# A nanobody against the plasmid stabilization protein ParE

The target was the plasmid stabilization system protein ParE from an unclassified Parabacteroides.

Target sequence: MARRIVWTQNANLTLKDTLLYFRKRNGNNKYSRQLYDKFNEILLLVAQSPTIGGQTEIDNVRYIIPHPDYMIFYQYDTRKITVLTLWDCRQDPNRLKTKNS

Starting nanobody, numbered sequentially along the chain: QVQLVESGGGLVQPGGSLRLSCAASGFLSRSAVMGWYRQAPGKQRELVARFPSGGSIKYADSVKGRFTISGDNAKNTVYLQMNSLKPEDTAVYYCNARQLDLRDLDIAYAYWGQGTQVTVSS

Co-folded model of the target and the binder:
């Protein structure tokens, strides 16, 4: 049986901000829905096999790259996958961002 | 602290090839994203290729099929093989690394090399 997928409040807010950005930019929800579907698709795989994600220096924290522009960091145990954050790799690396804006 | 050192730039004729290397020293997480950016005179710095470990590689449209990014996980090194070079590829090429603070995933760090000049001219 696959693990439950749980999003932290911070990860959920980051997801909502990301999807809202594309809805506003595009004037519709088409890309936002496609992006969300990609995130869910890979998270379902992670729920079955959490070690498919890349290792970090923290034993039970791993990451996946569901899209060339995004990384998802998650932690896992025997019962659940907890999505810790969604990281947007498109942001200009010359700007240090310590919060989601 | 992380230091990035680029090498492999130079002067080459149109149609030629160059291979850029970037080696990182200091602490760089296994989840770090490395890549190459370039800046031509009078233009803004632009992404060339991004190499997240274990994931999808991103290329700028202008270099797809001609440039290949690769990495050596054992040495925190990223390479850019540049084939079929054009005068439009003339720029300073910068290595970049980015990572989240694993103790506080709301904080990100970015590191840049000093850059290496690539000039494509007859």

All structures and outcomes here were computed rather than measured, and real binding may differ.

## CDR1 and the target's Q55–E57 loop

R30Y was predicted to bind worse than the starting design, the initial parent. In CDR1, R30 had hydrogen-bonded to and rested against the target's Q55, while its backbone bonded to E57 and Y63. The tyrosine lay against the target's T56 and E57 instead, and only the backbone bond to E57 survived. The bulky ring may have shifted the loop enough to break the main-chain link to Y63.

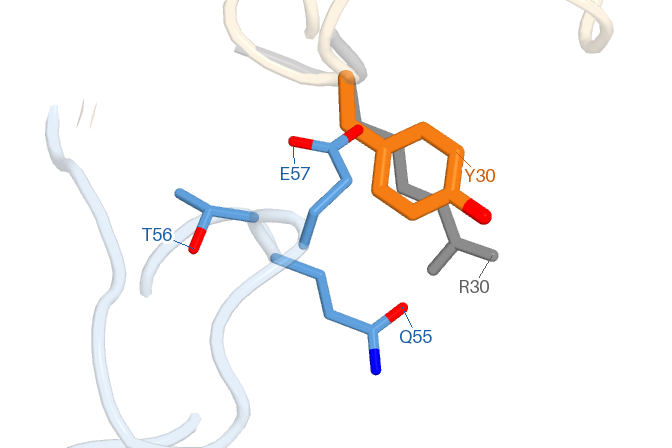
R30Y beside the target's Q55, T56 and E57, with the old side chain in gray, the new one in orange and target residues in blue. Only one of the repeated predictions is pictured each time, with dashes for its possible hydrogen bonds; the discussion ignores those that don't recur across predictions.

With S29R, binding dropped in the model. The CDR1 serine had made a hydrogen bond to the target's E57, and the arginine replaced it with a salt bridge and some packing on the same glutamate. That looked a fair trade, so the contacts alone did not explain the loss. Possibly a long, flexible side chain cost more to hold in place than the ion pair repaid.

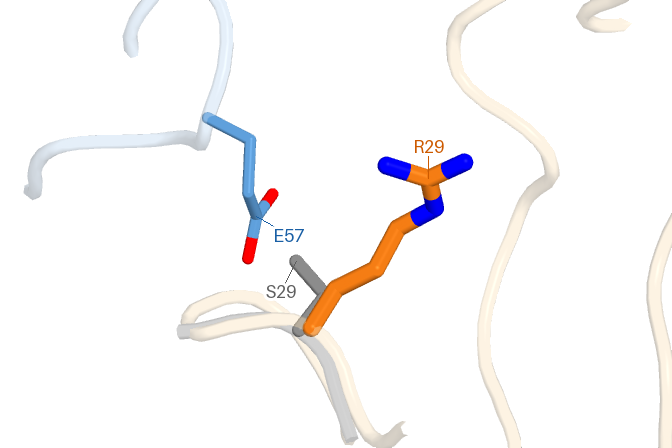
S29R and the target's E57.

## CDR3 and the tip of CDR2

The R98Q mutant was expected to bind about as avidly as the parent. In CDR3, R98 had lain against the target's W87 and C89 and hydrogen-bonded to the backbone of C89 and Q91. Glutamine gave up those bonds but stayed on W87 and reached the target's L96. Covering the tryptophan seemed to matter more here than the positive charge.

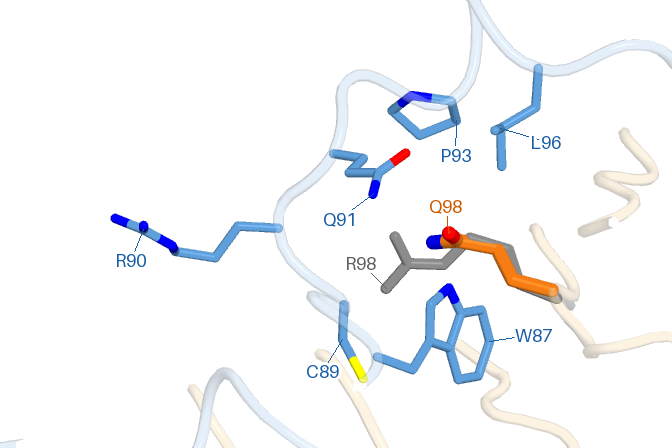
R98Q among the target's W87, C89, R90, Q91, P93 and L96.

G55N essentially pushed predicted binding nowhere. This CDR2 glycine had only grazed the target's I65, and the asparagine found no lasting partner. Elsewhere, the binder's S56 left the target's P68, its Q1 met the target's N100, and its R103 came near the like-charged K99 of the target. These shifts added up to no clear change.

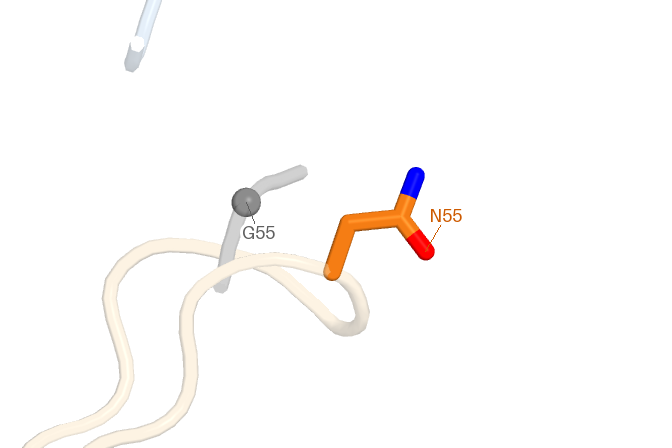
G55N, with the old binder laid onto the new pose and no target residue near enough to draw.

For D106S, the modelled interface bound better, and this mutant became the parent. The CDR3 aspartate had merely brushed the target's N10, the serine made no steady contact, and the binder's N96 lost its packing on the target's P93. Nothing in those changes accounted for the gain. Removing a charge with no partner may have helped, or the loop may have settled more easily.

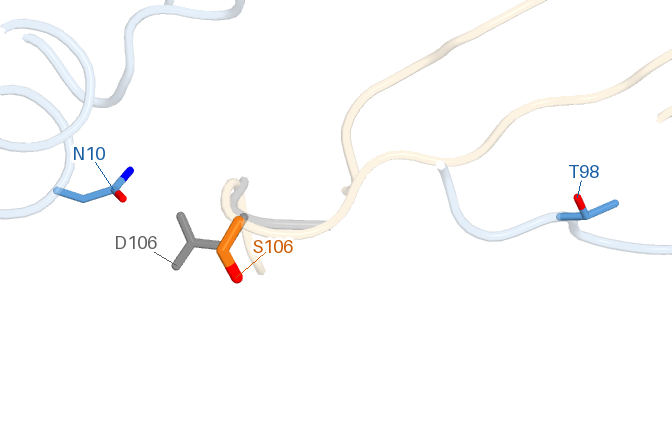
D106S with the target's N10 and T98.

The L100S form was predicted to grip the target far less tightly, and the model could no longer place it with confidence. In the parent, this CDR3 leucine had sat against the target's aromatic F73 and W87. Serine is too short and polar to cover such rings. Since it was the only mutation, the result pointed to L100 as a hydrophobic anchor.

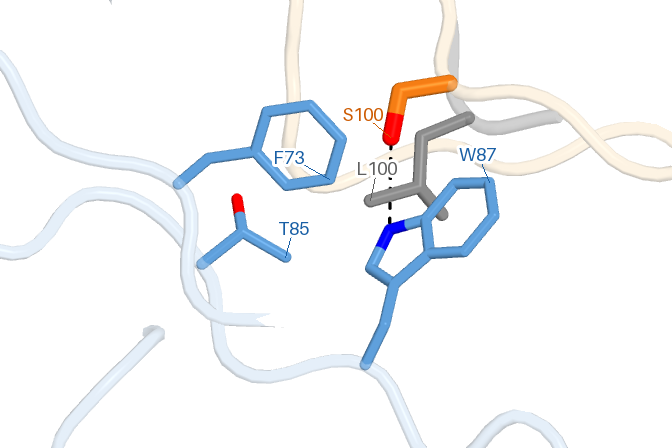
L100S with the target's F73, T85 and W87.

## Around the target's Y63 and P68

For S53H+S56F+N96K, the prediction was no real difference. In CDR2, H53 packed on and hydrogen-bonded to the target's Y63, where the serine had offered a backbone bond. F56 spread across the target's I65, P66, H67 and P68, where the serine had reached only P68. In CDR3, K96 skimmed the target's D92 much as the asparagine had skimmed P93.

The binder's R98 also gained packing on the target's Q91, but its R50 lost hold of C89 and its framework Y37 left P93. Gains on one side may have been paid for on the other, and the parent was kept.

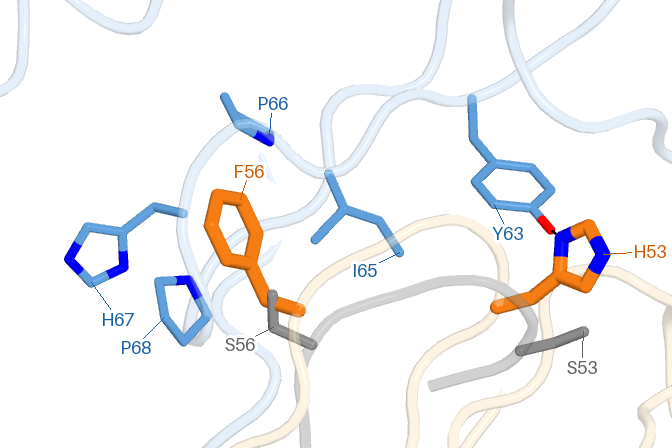
S56F and S53H against the target's Y63, I65, P66, H67 and P68.

With S31N+S56Y+Y109W, modelled binding fell steeply and no reliable pose emerged. In the parent, S31 of CDR1 had nestled against the target's Y63 and F73, S56 had touched P68, and Y109 of CDR3 had lain along K97 and K99. Every mutation added bulk. An aromatic ring at 56 had just been tolerated, which cast some suspicion on the other two, but none could be singled out.

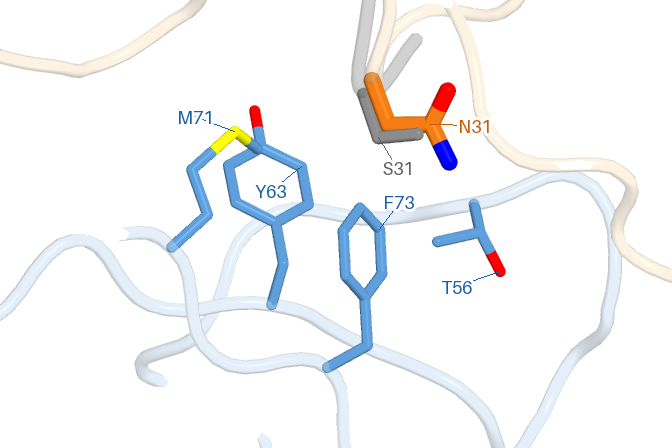
S31N with the target's T56, Y63, M71 and F73.

The S56A mutant was expected to bind as well as the parent. Alanine rested on the target's P68 just as serine had, so the hydroxyl apparently contributed little. The parent again stayed as it was.

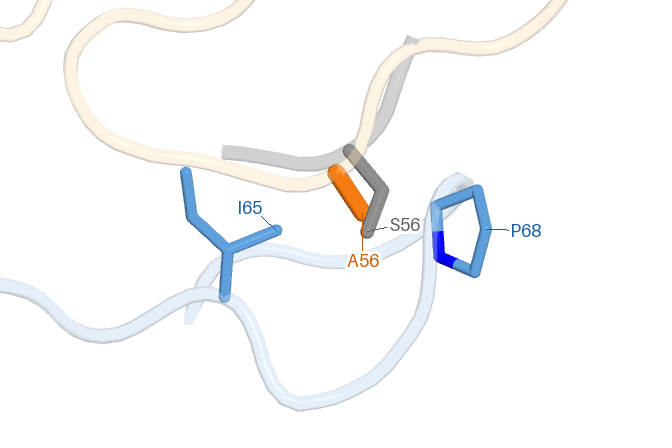
S56A beside the target's I65 and P68.

S31V pushed predicted binding downward. Valine still touched the target's Y63 and F73, but its neighbours moved. The binder's R30 lost its hydrogen bonds to the T56 backbone and to Y63 on the target, and its L102 came off T56. New packing of the binder's R30, R50 and N96 on the target's E57, R90 and P93, respectively, did not compensate. The larger side chain probably crowded a snug site and displaced CDR1.

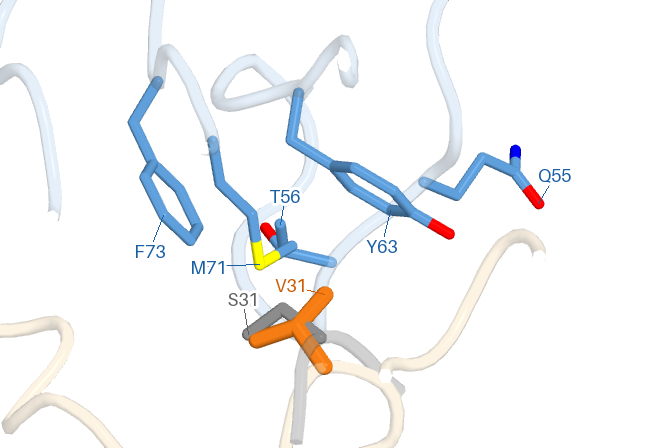
S31V among the target's Q55, T56, Y63, M71 and F73.

## CDR1 and the target's F73–W87 surface

For R30G, the computed interface bound no differently. In this parent, R30 had packed on the target's Q55, bonded to the T56 backbone, formed a salt bridge with E57, and used its own backbone to bond to E57 and Y63. Glycine kept only the backbone bond to Y63, while the binder's S53 gained a hydrogen bond to that tyrosine.

The arginine side chain was therefore dispensable, for all its contacts. R30Y and S31V had both lost the main-chain bond to Y63 and both fared worse, which suggested that the seating of the loop counted for more. The parent retained R30.

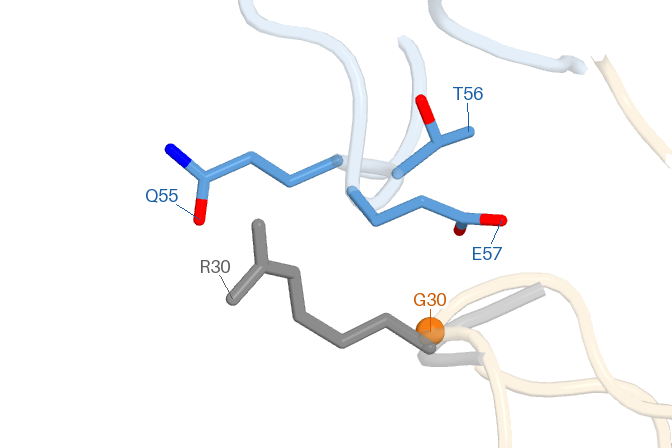
R30G with the target's Q55, T56 and E57.

The R30E+L100T+L102F form was predicted to hold the target much more weakly, with no dependable pose. E30 put a negative charge where arginine had paired with the target's E57. T100 shortened the anchor on the target's F73 and W87 and made it more polar. F102 brought a rigid ring to where a CDR3 leucine had fitted against the target's T56, I58 and F73. Given L100S, the threonine alone might have sufficed, although the effects could not be separated.

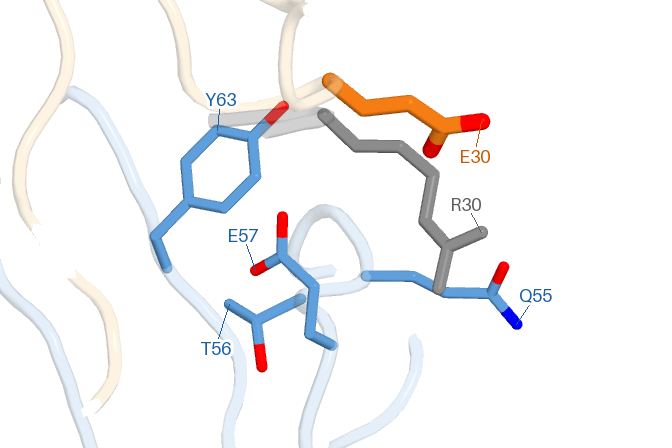
R30E with the target's Q55, T56, E57 and Y63.

For F27Y+R30L+A108W, the prediction was far worse binding, again without a trustworthy pose. Y27 added a hydroxyl to a CDR1 ring that had leaned on the target's E57, and L30 removed the arginine's polar side-chain contacts. In CDR3, A108 had lain against the target's W87 and L96, its backbone bonded to that of K97. A tryptophan could plausibly have prised that close approach apart, but it was never tested alone.

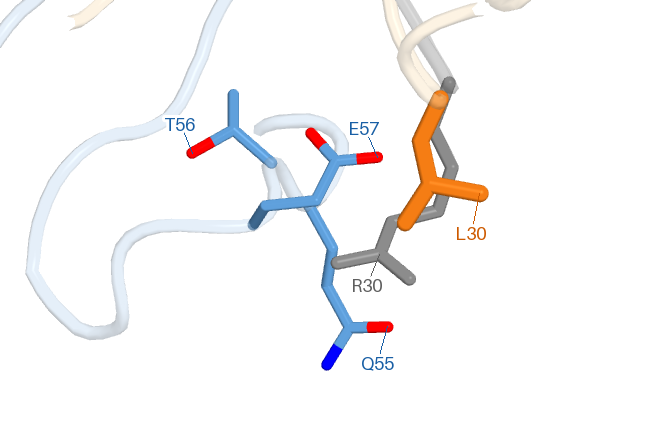
R30L beside the target's Q55, T56 and E57.

With S31D, binding declined in the model. The aspartate stayed against the target's Y63 and F73 and also reached T56. However, the binder's R30 lost its backbone bond to the target's E57, and its V33 came away from W87. A carboxylate is a poor match for aromatic faces, but uncharged valine had also lost ground here, so size was the simpler explanation for both.

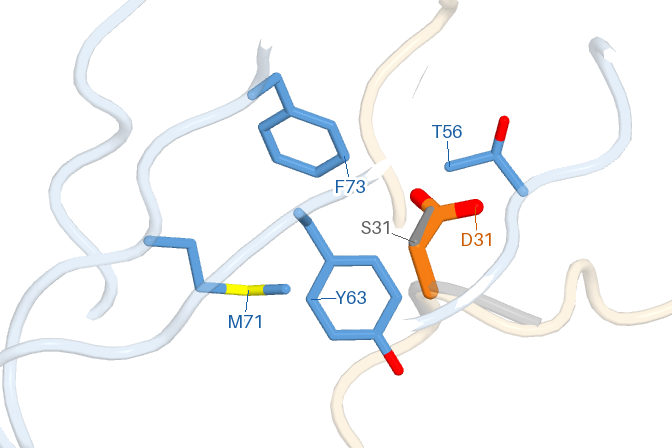
S31D among the target's T56, Y63, M71 and F73.

## CDR2 and the flanks of the interface

The P52L+G54E+A110D mutant was expected to bind more avidly than the parent, and it took over that role. In CDR2, P52 had touched only the target's I65, whereas leucine reached I65, P68 and M71. E54 had no steady partner, and the glycine before it had hardly met I65. In CDR3, A110 had packed on the target's P93 and L96 and made a backbone bond with K97, but aspartate only grazed P93.

Around them, the binder's V33 gained the target's C89, its S56 moved from P68 to I65, and its K58 settled on P68. The binder's R30 and Y37 lost their packing on the target's Q55 and P93, respectively. Fuller coverage of the hydrophobic patch by L52 was an appealing explanation, but no mutant isolated it, and all three mutations went forward together.

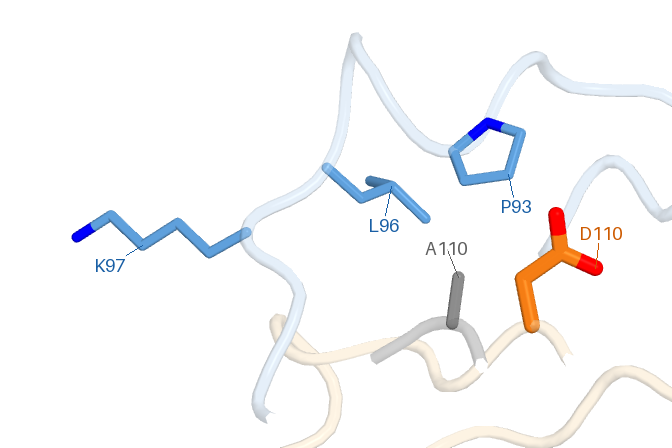
A110D with the target's P93, L96 and K97.

L52Y+R98D+D110F drove predicted binding sharply downward, leaving the model unsure where the binder sat. Tyrosine may have been too large for the leucine's place among the target's I65, P68 and M71. D98 put a short acidic group where arginine had covered the target's W87 and bonded to the C89 backbone, a harsher change than the tolerated glutamine. F110 added bulk near the target's P93. Any of these could have contributed.

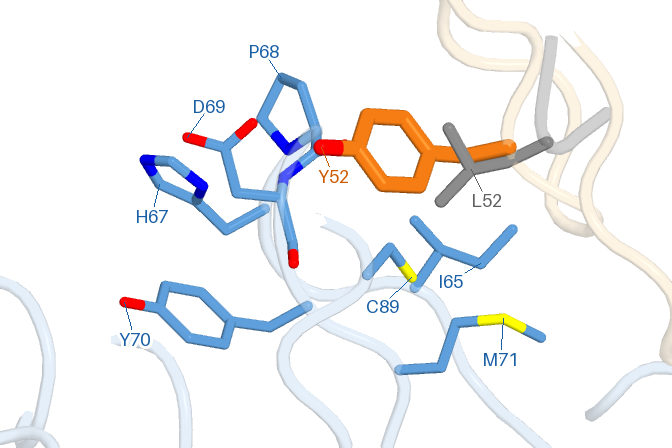
L52Y, laid onto the earlier design's pose, with target residues including I65, P68, M71 and C89.

For L28I, the modelled interface bound about the same. Both side chains at this CDR1 position made only glancing contact with the target's E57. The binder's L52 and K58 lost their packing on the target's P68 at no evident cost, and the parent kept its leucine.

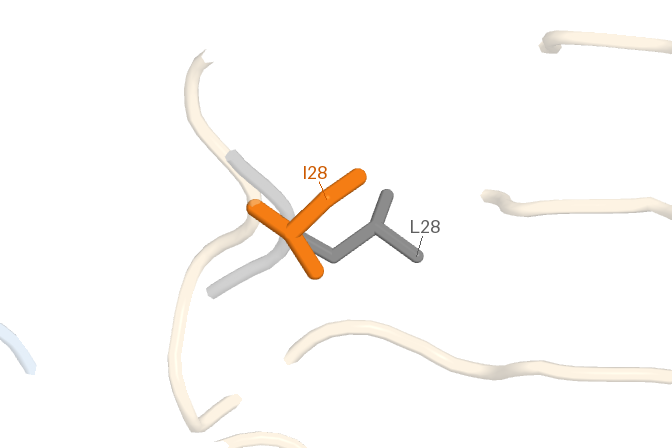
L28I, with no target residue near enough to draw.

The L100R+S106D+D110Y form was predicted to grip far less tightly and could not be placed convincingly. R100 brought a charge to the anchor site on the target's F73 and W87. D106 reversed the earlier favourable mutation, and Y110 set a large ring near the target's P93. Losing the leucine was the leading suspect, although the reversion may have added to the damage.

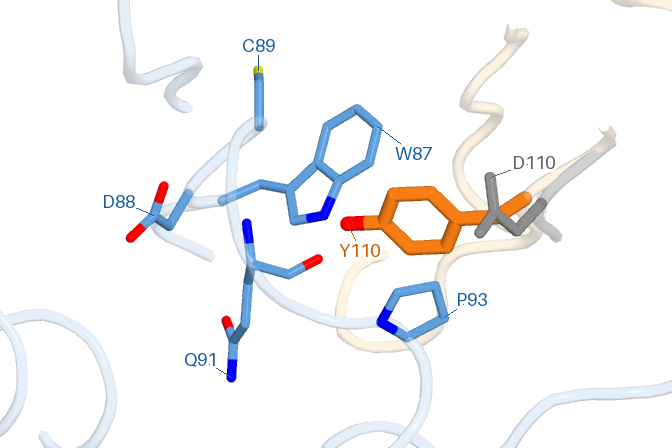
D110Y, laid onto the earlier design's pose, with the target's W87, D88, C89, Q91 and P93.

For L52V+L100N+A108S, the prediction was much weaker binding, with no settled pose. Valine shortened the side chain that had spanned the target's I65, P68 and M71. Serine added a hydroxyl where A108 had lain against the target's L96, and asparagine put a polar amide against F73 and W87. As with the other combinations that replaced L100, losing the anchor was a likely cause, though not an isolated one.

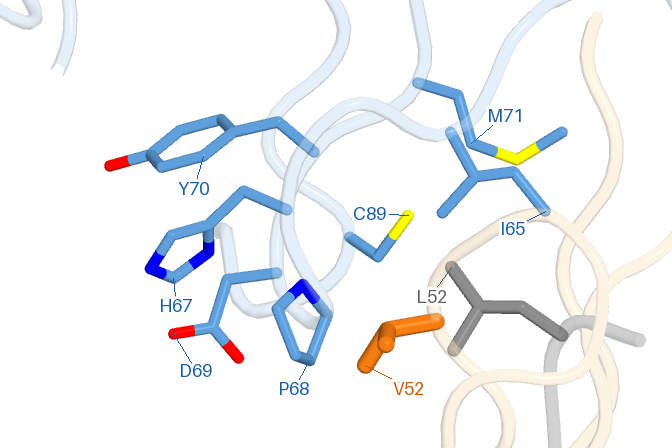
L52V, laid onto the earlier design's pose, with target residues including I65, P68, M71 and C89.

## The whole interface

The best design carried P52L+G54E+D106S+A110D. It was predicted to bind far better than the starting nanobody, although the model had only moderate confidence in its interface.

Its sequence: QVQLVESGGGLVQPGGSLRLSCAASGFLSRSAVMGWYRQAPGKQRELVARFLSEGSIKYADSVKGRFTISGDNAKNTVYLQMNSLKPEDTAVYYCNARQLDLRDLSIAYDYWGQGTQVTVSS

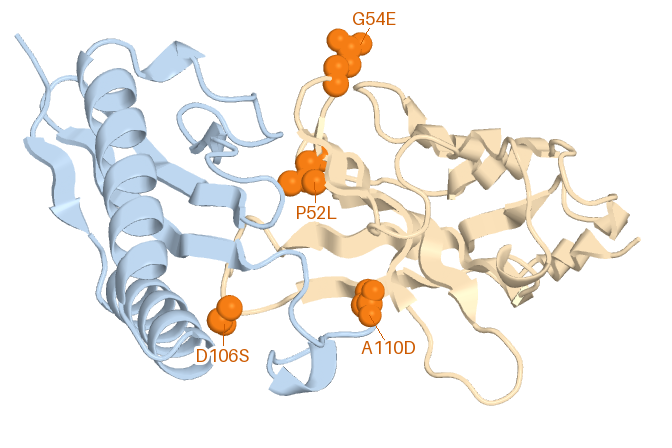
The final complex, with the target in pale blue, the binder in pale orange and side chains that differ from the start as orange spheres.

The predictions favoured, above all, hydrophobic cover for the target's F73 and W87. The binder's L100 supplied it, and every mutant that made this position polar or charged fared far worse. The binder's V33 and R98 also lay on W87, with glutamine acceptable at 98. Its L102 and L105 extended the packing to the target's I58 and L84, though neither was tested alone.

In CDR1, the model preferred small serines: S31 against the target's Y63 and F73, and S29 hydrogen-bonded to E57. Valine or aspartate at 31, arginine at 29 and tyrosine at 30 were all disfavoured. Position 30 could be arginine or glycine, and its backbone bond to Y63 appeared to matter more than its side-chain contacts.

In CDR2, the favoured design placed leucine at 52 on the target's I65, P68 and M71, with the binder's R50 and K58 pairing with the target's D69. In CDR3, serine was preferred to aspartate at 106, and a small A108 sat where the backbone met the target's K97. Binder positions 28, 55 and 56 tolerated modest changes. Overall, the predictions favoured keeping the leucine anchor and leaving CDR1 uncrowded, and an added salt bridge or a larger contact area did not by itself improve a design.